User: The target is a Vibrio protein of avirulence locus, possibly just one domain of it: MKTWKNALSEGNLQQAITLIIEDIKASPKDAGLRSSFIELLCIDGDFERADDQLIQSIKLFPEYLSGASQLRHMVKAAQARKDFTGGAATAQFIEFDQQANELVVDLNLAIKNEEFDHGYELAQSLENMREQKPFLQGTREFEDVRDIDDRLSGYIELFSTAGNYFLVPIKNIKHLDIKQASSMLEHIWRPVEFDIEGLGEGEGHMPLTYIDSITDAQKLGRETDWRQLGESELFVGLGQKCWLVGDKALPIFELNTLSESKALA

The starting binder is a nanobody: DVQLVESGGGLVQAGGSLRLSCAASGFTISDRLLYWGRQAPGKGREWVSGIIGSRGYTYYADSVKGRFTISRDNAKNTLYLQMNNLKPEDTALYYCARPKGTNLYLDYWGQGTQVTVSS

A model of the two together, with the target as the first chain:
């Protein structure tokens, strides 16, 4: 008999959700099953249902209030990301690079409005103003890094502990520790510790998949693909995020730390 | 210096197959973003297929998905494009490319190899 864990290991998110629902029907007070179900809903992008299940879990298991509240903040941030991408809200920006921030917003709106040639021009403008800055990844120095997806360019996405969705310039990162995943959800919403100029030291989560991911493998961060927008030269990523790290291309889950490079004395 | 040299083009009937090669020198291909593009006469460049990083994630334009396969041989430092079920609209100059550093709008590319598909 296939379990929801076996289905998930095979990359079948929808089947895992179907199977875990049956397990919950047989054991409705199993906190572990309900917690796993909520994580699967988050991976699937069903944030309304995930939040409804979190509210229900708080009522059933009051001892889990602290953890459930933290996850509700992450769900709130993830919903804000979705709303920003859909043109219904704005992301939080730091105030260090207002012109670049405006280009990111304008590019997002151009894509949403299917103005893809204009979007391509905006992406070129964003790249032309992007400042190269060397970073250390482990012990190796690279001349620059960026996300391959032009919507992100030299930015990272960040879910704050307060439930806010931030877009943060990579150049402002003094230190970023991309921690090990300890749960299914953390494989795609990775815990981070950071020191960011304009935001300070903190903790949060970094989404490791592109917002428009469609297939189960993409949502699970086990595949990367690229979608051409109309007949334009503009492409957007699906699934596991990939970065240019110097002249190399890496999936983002292979990154552990980024630190600004210190000048030689 | 970075150099990319394409080969394997030619004349083929519709429904036929060709395999293009791109010999790279001046860098190793195993952990790069590499891609194939094409340019038909009187048309702009069209992106075709790419391969990303050491894990070899692949992606394809909708017009070629299911018919074309990108691959590489790291020992030979060579990128390939297997083109099956060729159509007359696939007629173009095919070239391989990679970005210069982190700038996605500035590429190294080769001179290309001509593919002509007769009906």
């Amino acid at each position: 008999m296939k379990t929801w864990k076996n289905a998930l290991s095979e990359g079948n998110l929808q089947q895992a959700i179907t199977l875990i629902i049956e397990d919950i029907k047989a054991s409705p007070k199993d906190a572990g099953l309900r917690s796993s179900f909520i994580e699967l809903l988050c991976i699937d992008g069903d944030f309304e249902r995930a939040d409804d299940q979190l509210i229900q879990s708080i009522k059933l298991f009051p001892e889990y209030l602290s953890g459930a509240s933290q996850l509700r903040h992450m769900v709130k941030a993830a919903q804000a990301r979705k709303d920003f991408t859909g043109g219904a809200a704005t992301a939080q920006f730091i105030e260090f690079d207002q012109q670049a921030n405006e280009l990111v917003v304008d590019l997002n709106l151009a894509i949403k409005n299917e103005e893809f040639d204009h979007g391509y021009e905006l992406a070129q403008s964003l790249e032309n103003m992007r400042e190269q800055k060397p970073f250390l990844q482990g012990t190796r120095e690279f001349e620059d890094v960026r996300d391959i997806d032009d919507r992100l360019s030299g930015y990272i996405e960040l879910f704050s502990t307060a439930g806010n969705y931030f877009l943060v310039p990579i150049k402002n990162i003094k230190h970023l520790d991309i921690k090990q995943a300890s749960s299914m959800l953390e494989h795609i919403w990775r815990p981070v510790e950071f020191d960011i100029e304009g935001l300070g030291e903190g903790e949060g989560h970094m989404p490791l998949t592109y917002i428009d991911s469609i297939t189960d493998a993409q949502k699970l961060g086990r595949e990367t693909d690229w979608r051409q927008l109309g007949e334009s030269e503009l492409f957007v990523g699906l699934g596991q995020k990939c970065w240019l790290v110097g002249d190399k291309a890496l999936p983002i889950f292979e990154l552990n730390t980024l630190s600004e490079s210190k000048a030689l004395a | 210096d970075v150099q990319l040299v394409e080969s394997g083009g030619g004349l083929v009937q519709a429904g036929g197959s060709l395999r293009l090669s791109c010999a790279a020198s001046g860098f190793t291909i195993s952990d790069r973003l590499l891609y194939w593009g094409r340019q038909a006469p009187g048309k702009g460049r069209e992106w075709v297929s790419g391969i990303i990083g050491s894990r070899g994630y692949t992606y394809y334009a909708d017009s070629v998905k299911g018919r074309f396969t990108i691959s590489r041989d790291n020992a030979k430092n060579t990128l390939y494009l297997q083109m099956n079920n060729l159509k007359p609209e696939d007629t173009a100059l095919y070239y391989c490319a990679r970005p210069k550093g982190t700038n996605l709008y500035l590429d190294y590319w080769g001179q290309g190899t001509q593919v002509t598909v007769s009906s």

How does it sit on the target?

Advisor: All structures and outcomes here are computed predictions, not assay results. Numbering is sequential along each chain, with no antibody scheme.

In the binder's CDR1, D31 and R32 form salt bridges with target K248 and D247, respectively. In CDR2, I52, R55, Y57 and Y59 cover target T224, W226, C242 and F253, while framework W47 rests on target F235. In CDR3, T102 hydrogen-bonds to target R130 and D144, L104 meets target R146, I148 and L244, and Y105 lies along the target helix bearing Y120 and E127.

User: Is it true that the swap R32K leaves binding unaffected?

Advisor: No, predicted binding rises, and K32 is kept. In CDR1, arginine makes a salt bridge and a hydrogen bond with target D247, but sits near the positive target K248. Lysine simply rests against D247. Less repulsion may explain the gain, although lysine is positive too.

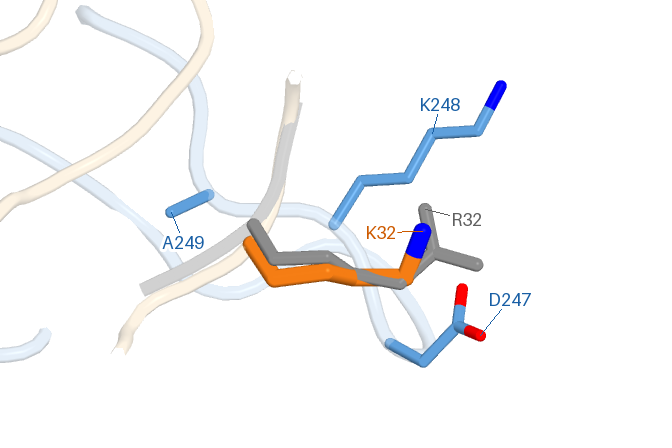
R32K beside target D247 and K248, with the old side chain gray, the new one orange and target residues blue. These views use one predicted model apiece and draw its polar contacts as dashes; the discussion ignores those that don't recur across predictions.

User: What do you anticipate from Y57W, L104R and Y105R together?

Advisor: A predicted improvement, and all three carry forward. In CDR2, W57 gives up a hydrogen bond to target Q240 but spreads its larger ring onto P251 and F253. In CDR3, R104 leaves target I148 and gains a backbone hydrogen bond to E127. Binder R105 loses much of the helix contact and the bond to target D150, bonding to N128 instead. The framework also gains links to target Q228 and E233. No single swap can be credited.

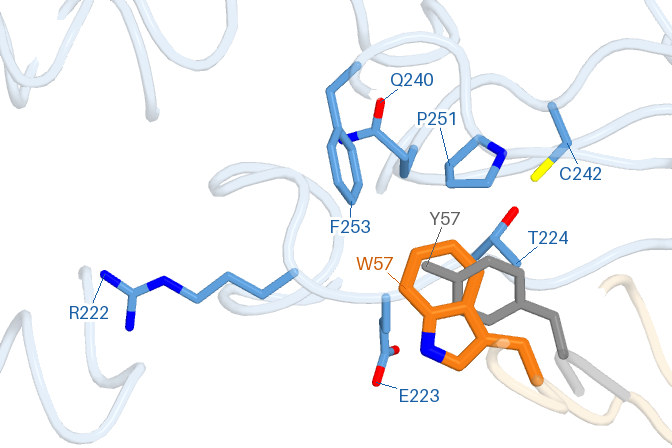
Y57W among target T224, Q240, C242, P251 and F253.

User: Quick sanity check on R104S: gain, loss, or wash?

Advisor: A large predicted loss. Serine keeps the backbone hydrogen bond to target E127 but no longer lies against R146 and L244. This suggests that a long side chain is valuable here, even one that brings positive charge near target R146.

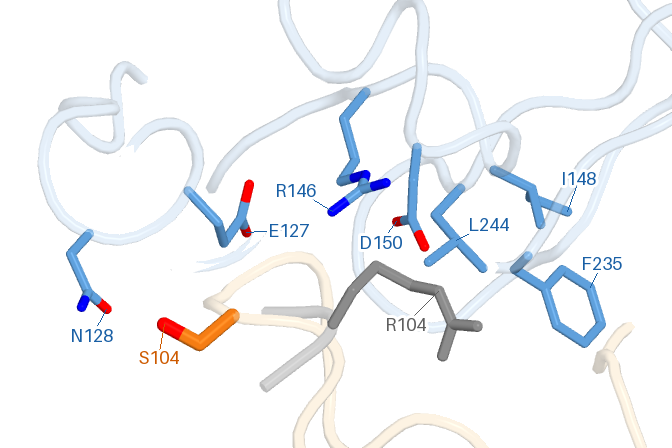
R104S near target E127, R146 and L244.

User: Can you tell me whether D31L, G101Y and R105H together damage the interface?

Advisor: Yes, predicted binding suffers badly. This design has no reliable placement on the target, so its contacts cannot be read. Leucine cannot reproduce D31's salt bridge to target K248, and tyrosine may crowd the spot where CDR3's G101 skims target L244 and G246, but the cause is unresolved.

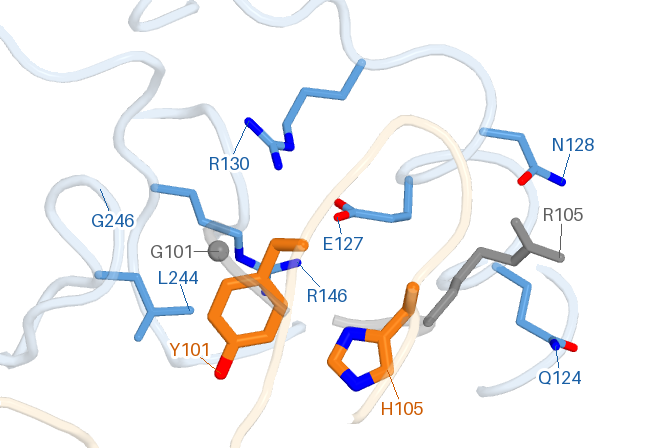
G101Y and R105H laid onto the earlier design's pose, near target E127, N128, L244 and G246.

User: Is binding diminished in the L33V design?

Advisor: Yes, it is predicted to fall sharply. CDR1's L33 presses against target I148, which the shorter valine only grazes, so reach seems to matter. Binder R45 also loses its links to target Q228 and E233, and binder I52 leaves target C242, although binder R98 gains a salt bridge to target D247.

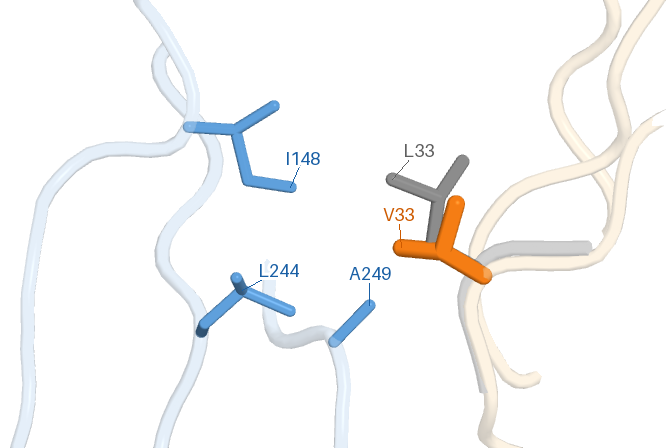
L33V beside target I148, L244 and A249.

User: Is it true that combining D31E, R98G and G101A makes no difference?

Advisor: No, predicted binding drops. E31 preserves the salt bridge to target K248 and the backbone bond to A249. In CDR3, G98 loses only a glancing touch on target D247, and A101 stays in marginal contact, as glycine does. The contacts do not explain the decline.

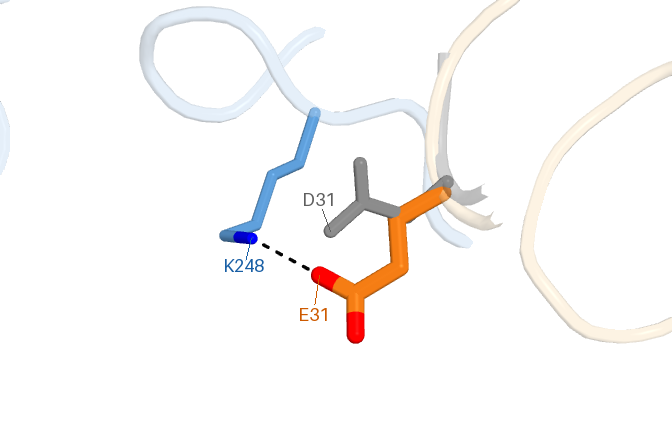
D31E beside target K248.

User: What would you expect from K32R, R104P and R105Y?

Advisor: A steep decline in predicted binding. R32 regains its bonds to target D247 along with its closeness to K248, and Y105 returns to the target helix and D150. Proline touches target E127 and R146, but loses R104's backbone hydrogen bond and its contact with target L244. It may also constrain CDR3, though it cannot take all the blame when R32 already ranks below K32.

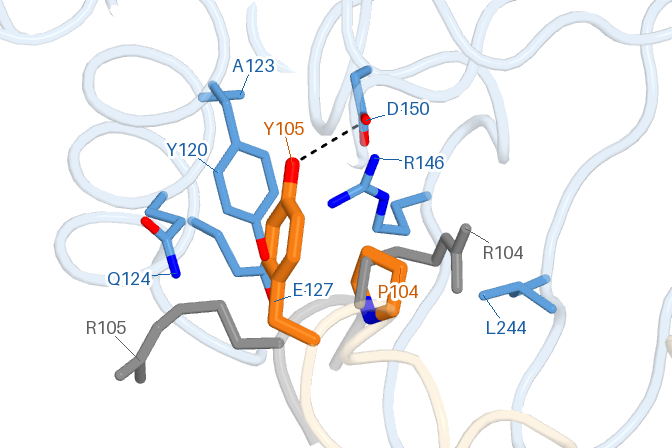
R105Y and R104P near target Y120, E127, R146 and D150.

User: Gain, loss, or wash for L33N?

Advisor: A large predicted loss, with no dependable bound structure to inspect. Asparagine puts a short polar side chain where leucine meets the hydrophobic target I148. Together with L33V, this suggests that the position needs both length and a nonpolar surface.

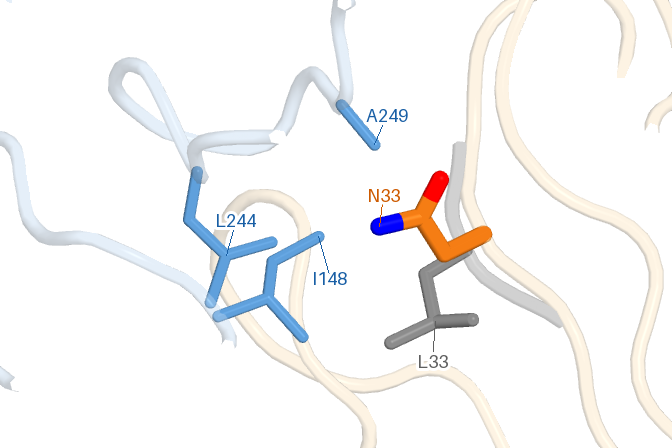
L33N laid onto the earlier design's pose, beside target I148, L244 and A249.

User: Do S54T, R55S and G101L together damage the interface?

Advisor: Yes, modelled binding suffers greatly. In CDR2, R55 lies on target F253 and forms a salt bridge with E254, while serine meets P251 instead. Binder T54 and L101 only brush the target, and binder W57 trades target C242 for R222. Losing the arginine is a plausible cause, but so is losing glycine's flexibility in CDR3.

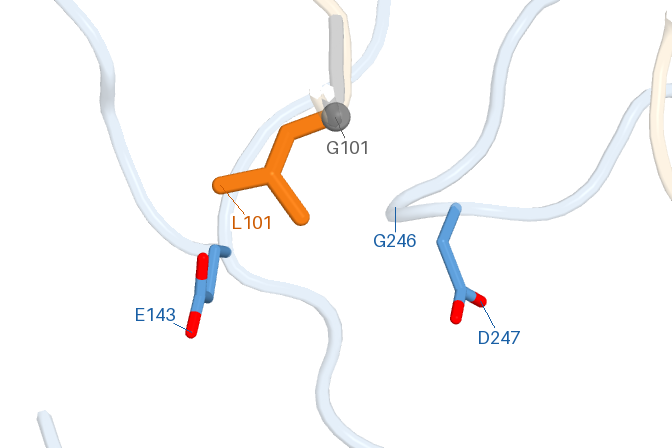
G101L near target E143, G246 and D247.

User: Is binding diminished with Y59R?

Advisor: Yes, heavily, by prediction. At this CDR2 position, arginine still meets target D225 and W226 but loses F235, and binder R45 loses its bond to target Q228. New CDR3 contacts with target E127 and I148 do not compensate. An aromatic ring probably suits this aromatic patch better than a flexible, charged chain.

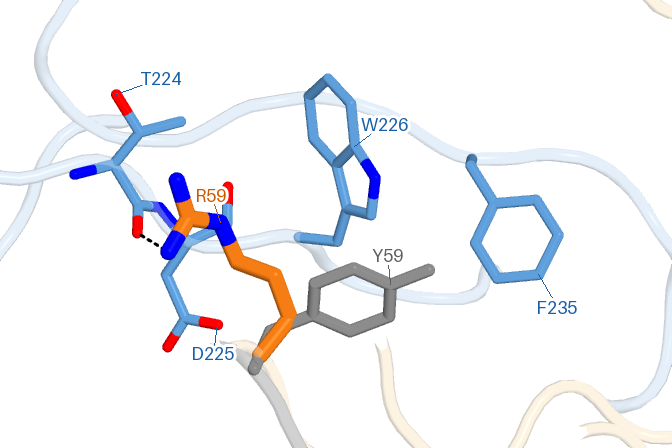
Y59R beside target D225, W226 and F235.

User: Is it true that D31S alone leaves binding unchanged?

Advisor: No, computed binding drops. Serine keeps the contact with target K248 and the backbone bond to A249, but the salt bridge disappears. That points to a useful role for negative charge at this CDR1 position.

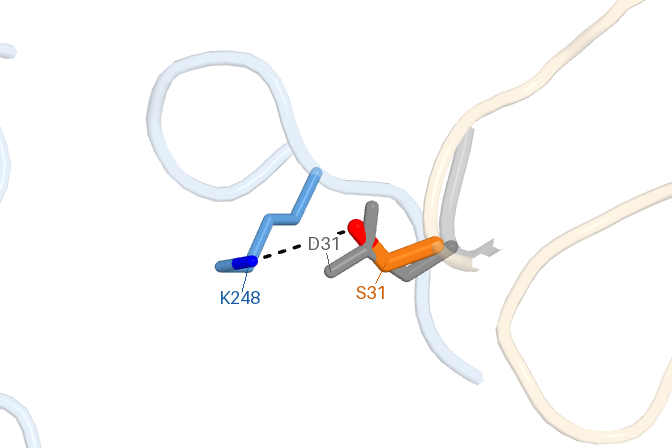
D31S beside target K248.

User: What do you anticipate if D31S comes with K32S and R105F?

Advisor: Essentially no predicted change, so the best design so far stands. In CDR1, the salt bridge to target K248 goes, and S32 hardly reaches target D247. In CDR3, F105 spreads over target Y120, A123, Q124 and E127, while binder R104 gains a salt bridge to target D150. Since D31S alone is unfavorable, something in the other swaps probably offsets it.

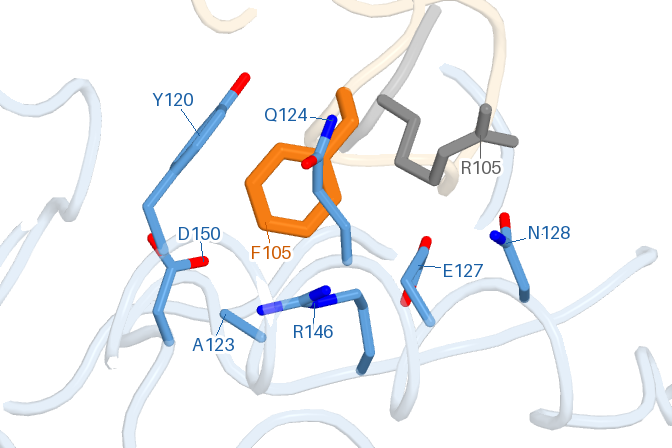
R105F near target Y120, Q124, E127, R146 and D150.

User: Quick check on R105F by itself: gain, loss, or wash?

Advisor: A predicted gain, and F105 is kept. Arginine touches target E127 and hydrogen-bonds to N128. Phenylalanine gives up that bond to lie along target Y120, A123, Q124 and E127, a helix face that seems to suit a flat ring. Its neighbors adjust as well: binder N103 meets target E127, and binder R104 trades contact with target L244 for a salt bridge to D150 and a hydrogen bond to the E233 backbone.

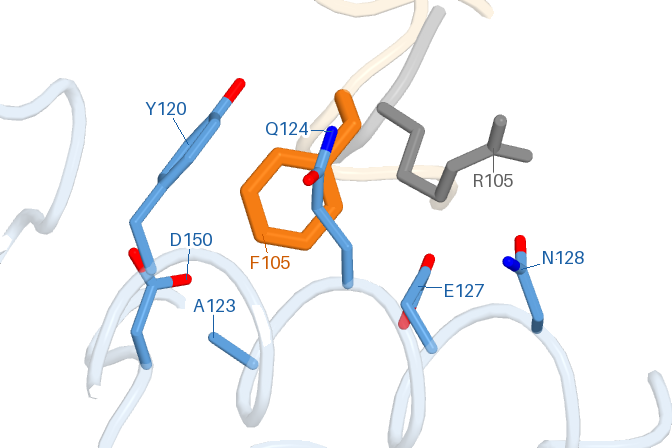
R105F beside target Y120, A123, Q124, E127 and N128.

User: Can you tell me whether I52W damages the interface?

Advisor: Yes, predicted binding falls far below that of the best design so far. In CDR2, tryptophan keeps isoleucine's contacts with target W226 and C242 and adds T224. However, framework R45 and W47 lose their backbone bonds to target Q228, and binder P99 leaves target L244. The extra bulk may shift how the whole binder sits.

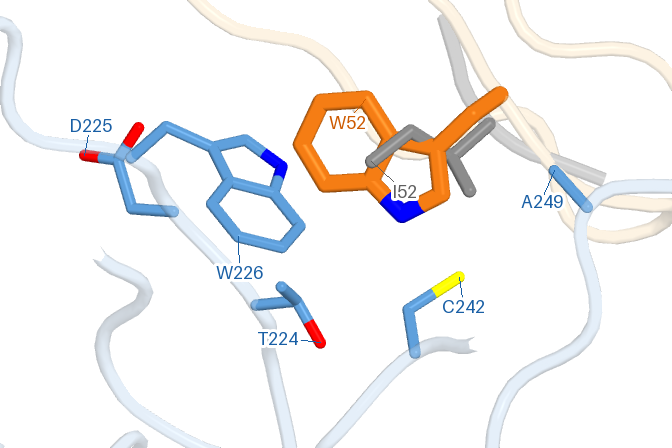
I52W among target T224, W226 and C242.

User: Which design is best overall?

Advisor: The one carrying R32K, Y57W, L104R and Y105F relative to the start. Its predicted binding is far better than the starting design's, and its interface is modelled with confidence.

Its sequence is: DVQLVESGGGLVQAGGSLRLSCAASGFTISDKLLYWGRQAPGKGREWVSGIIGSRGWTYYADSVKGRFTISRDNAKNTLYLQMNNLKPEDTALYYCARPKGTNRFLDYWGQGTQVTVSS

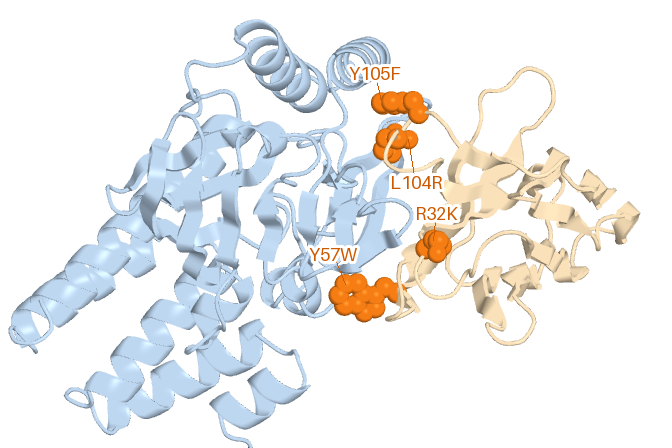
The final complex, with the target pale blue, the binder pale orange and side chains that differ from the start as orange spheres.

User: What does this target want from a binder?

Advisor: In CDR1, the predictions favor an acidic D31 facing target K248, lysine over arginine at 32 beside target D247, and leucine at 33 reaching target I148. In CDR2, they favor a modestly sized hydrophobic I52 and an aromatic Y59 around target W226. R55 and W57 belong to the best design too, though their support comes only from combined swaps. In CDR3, they favor a long R104 reaching target R146 and D150, and an aromatic F105 along the target helix.

They argue against shorter side chains at binder positions 33 and 104, tryptophan at 52 and arginine at 59. G101 is safest left alone: every design replacing it fares worse, though always alongside other swaps. The framework's bonds to target Q228 also look worth preserving, since they vanish in several of the designs predicted to bind far worse.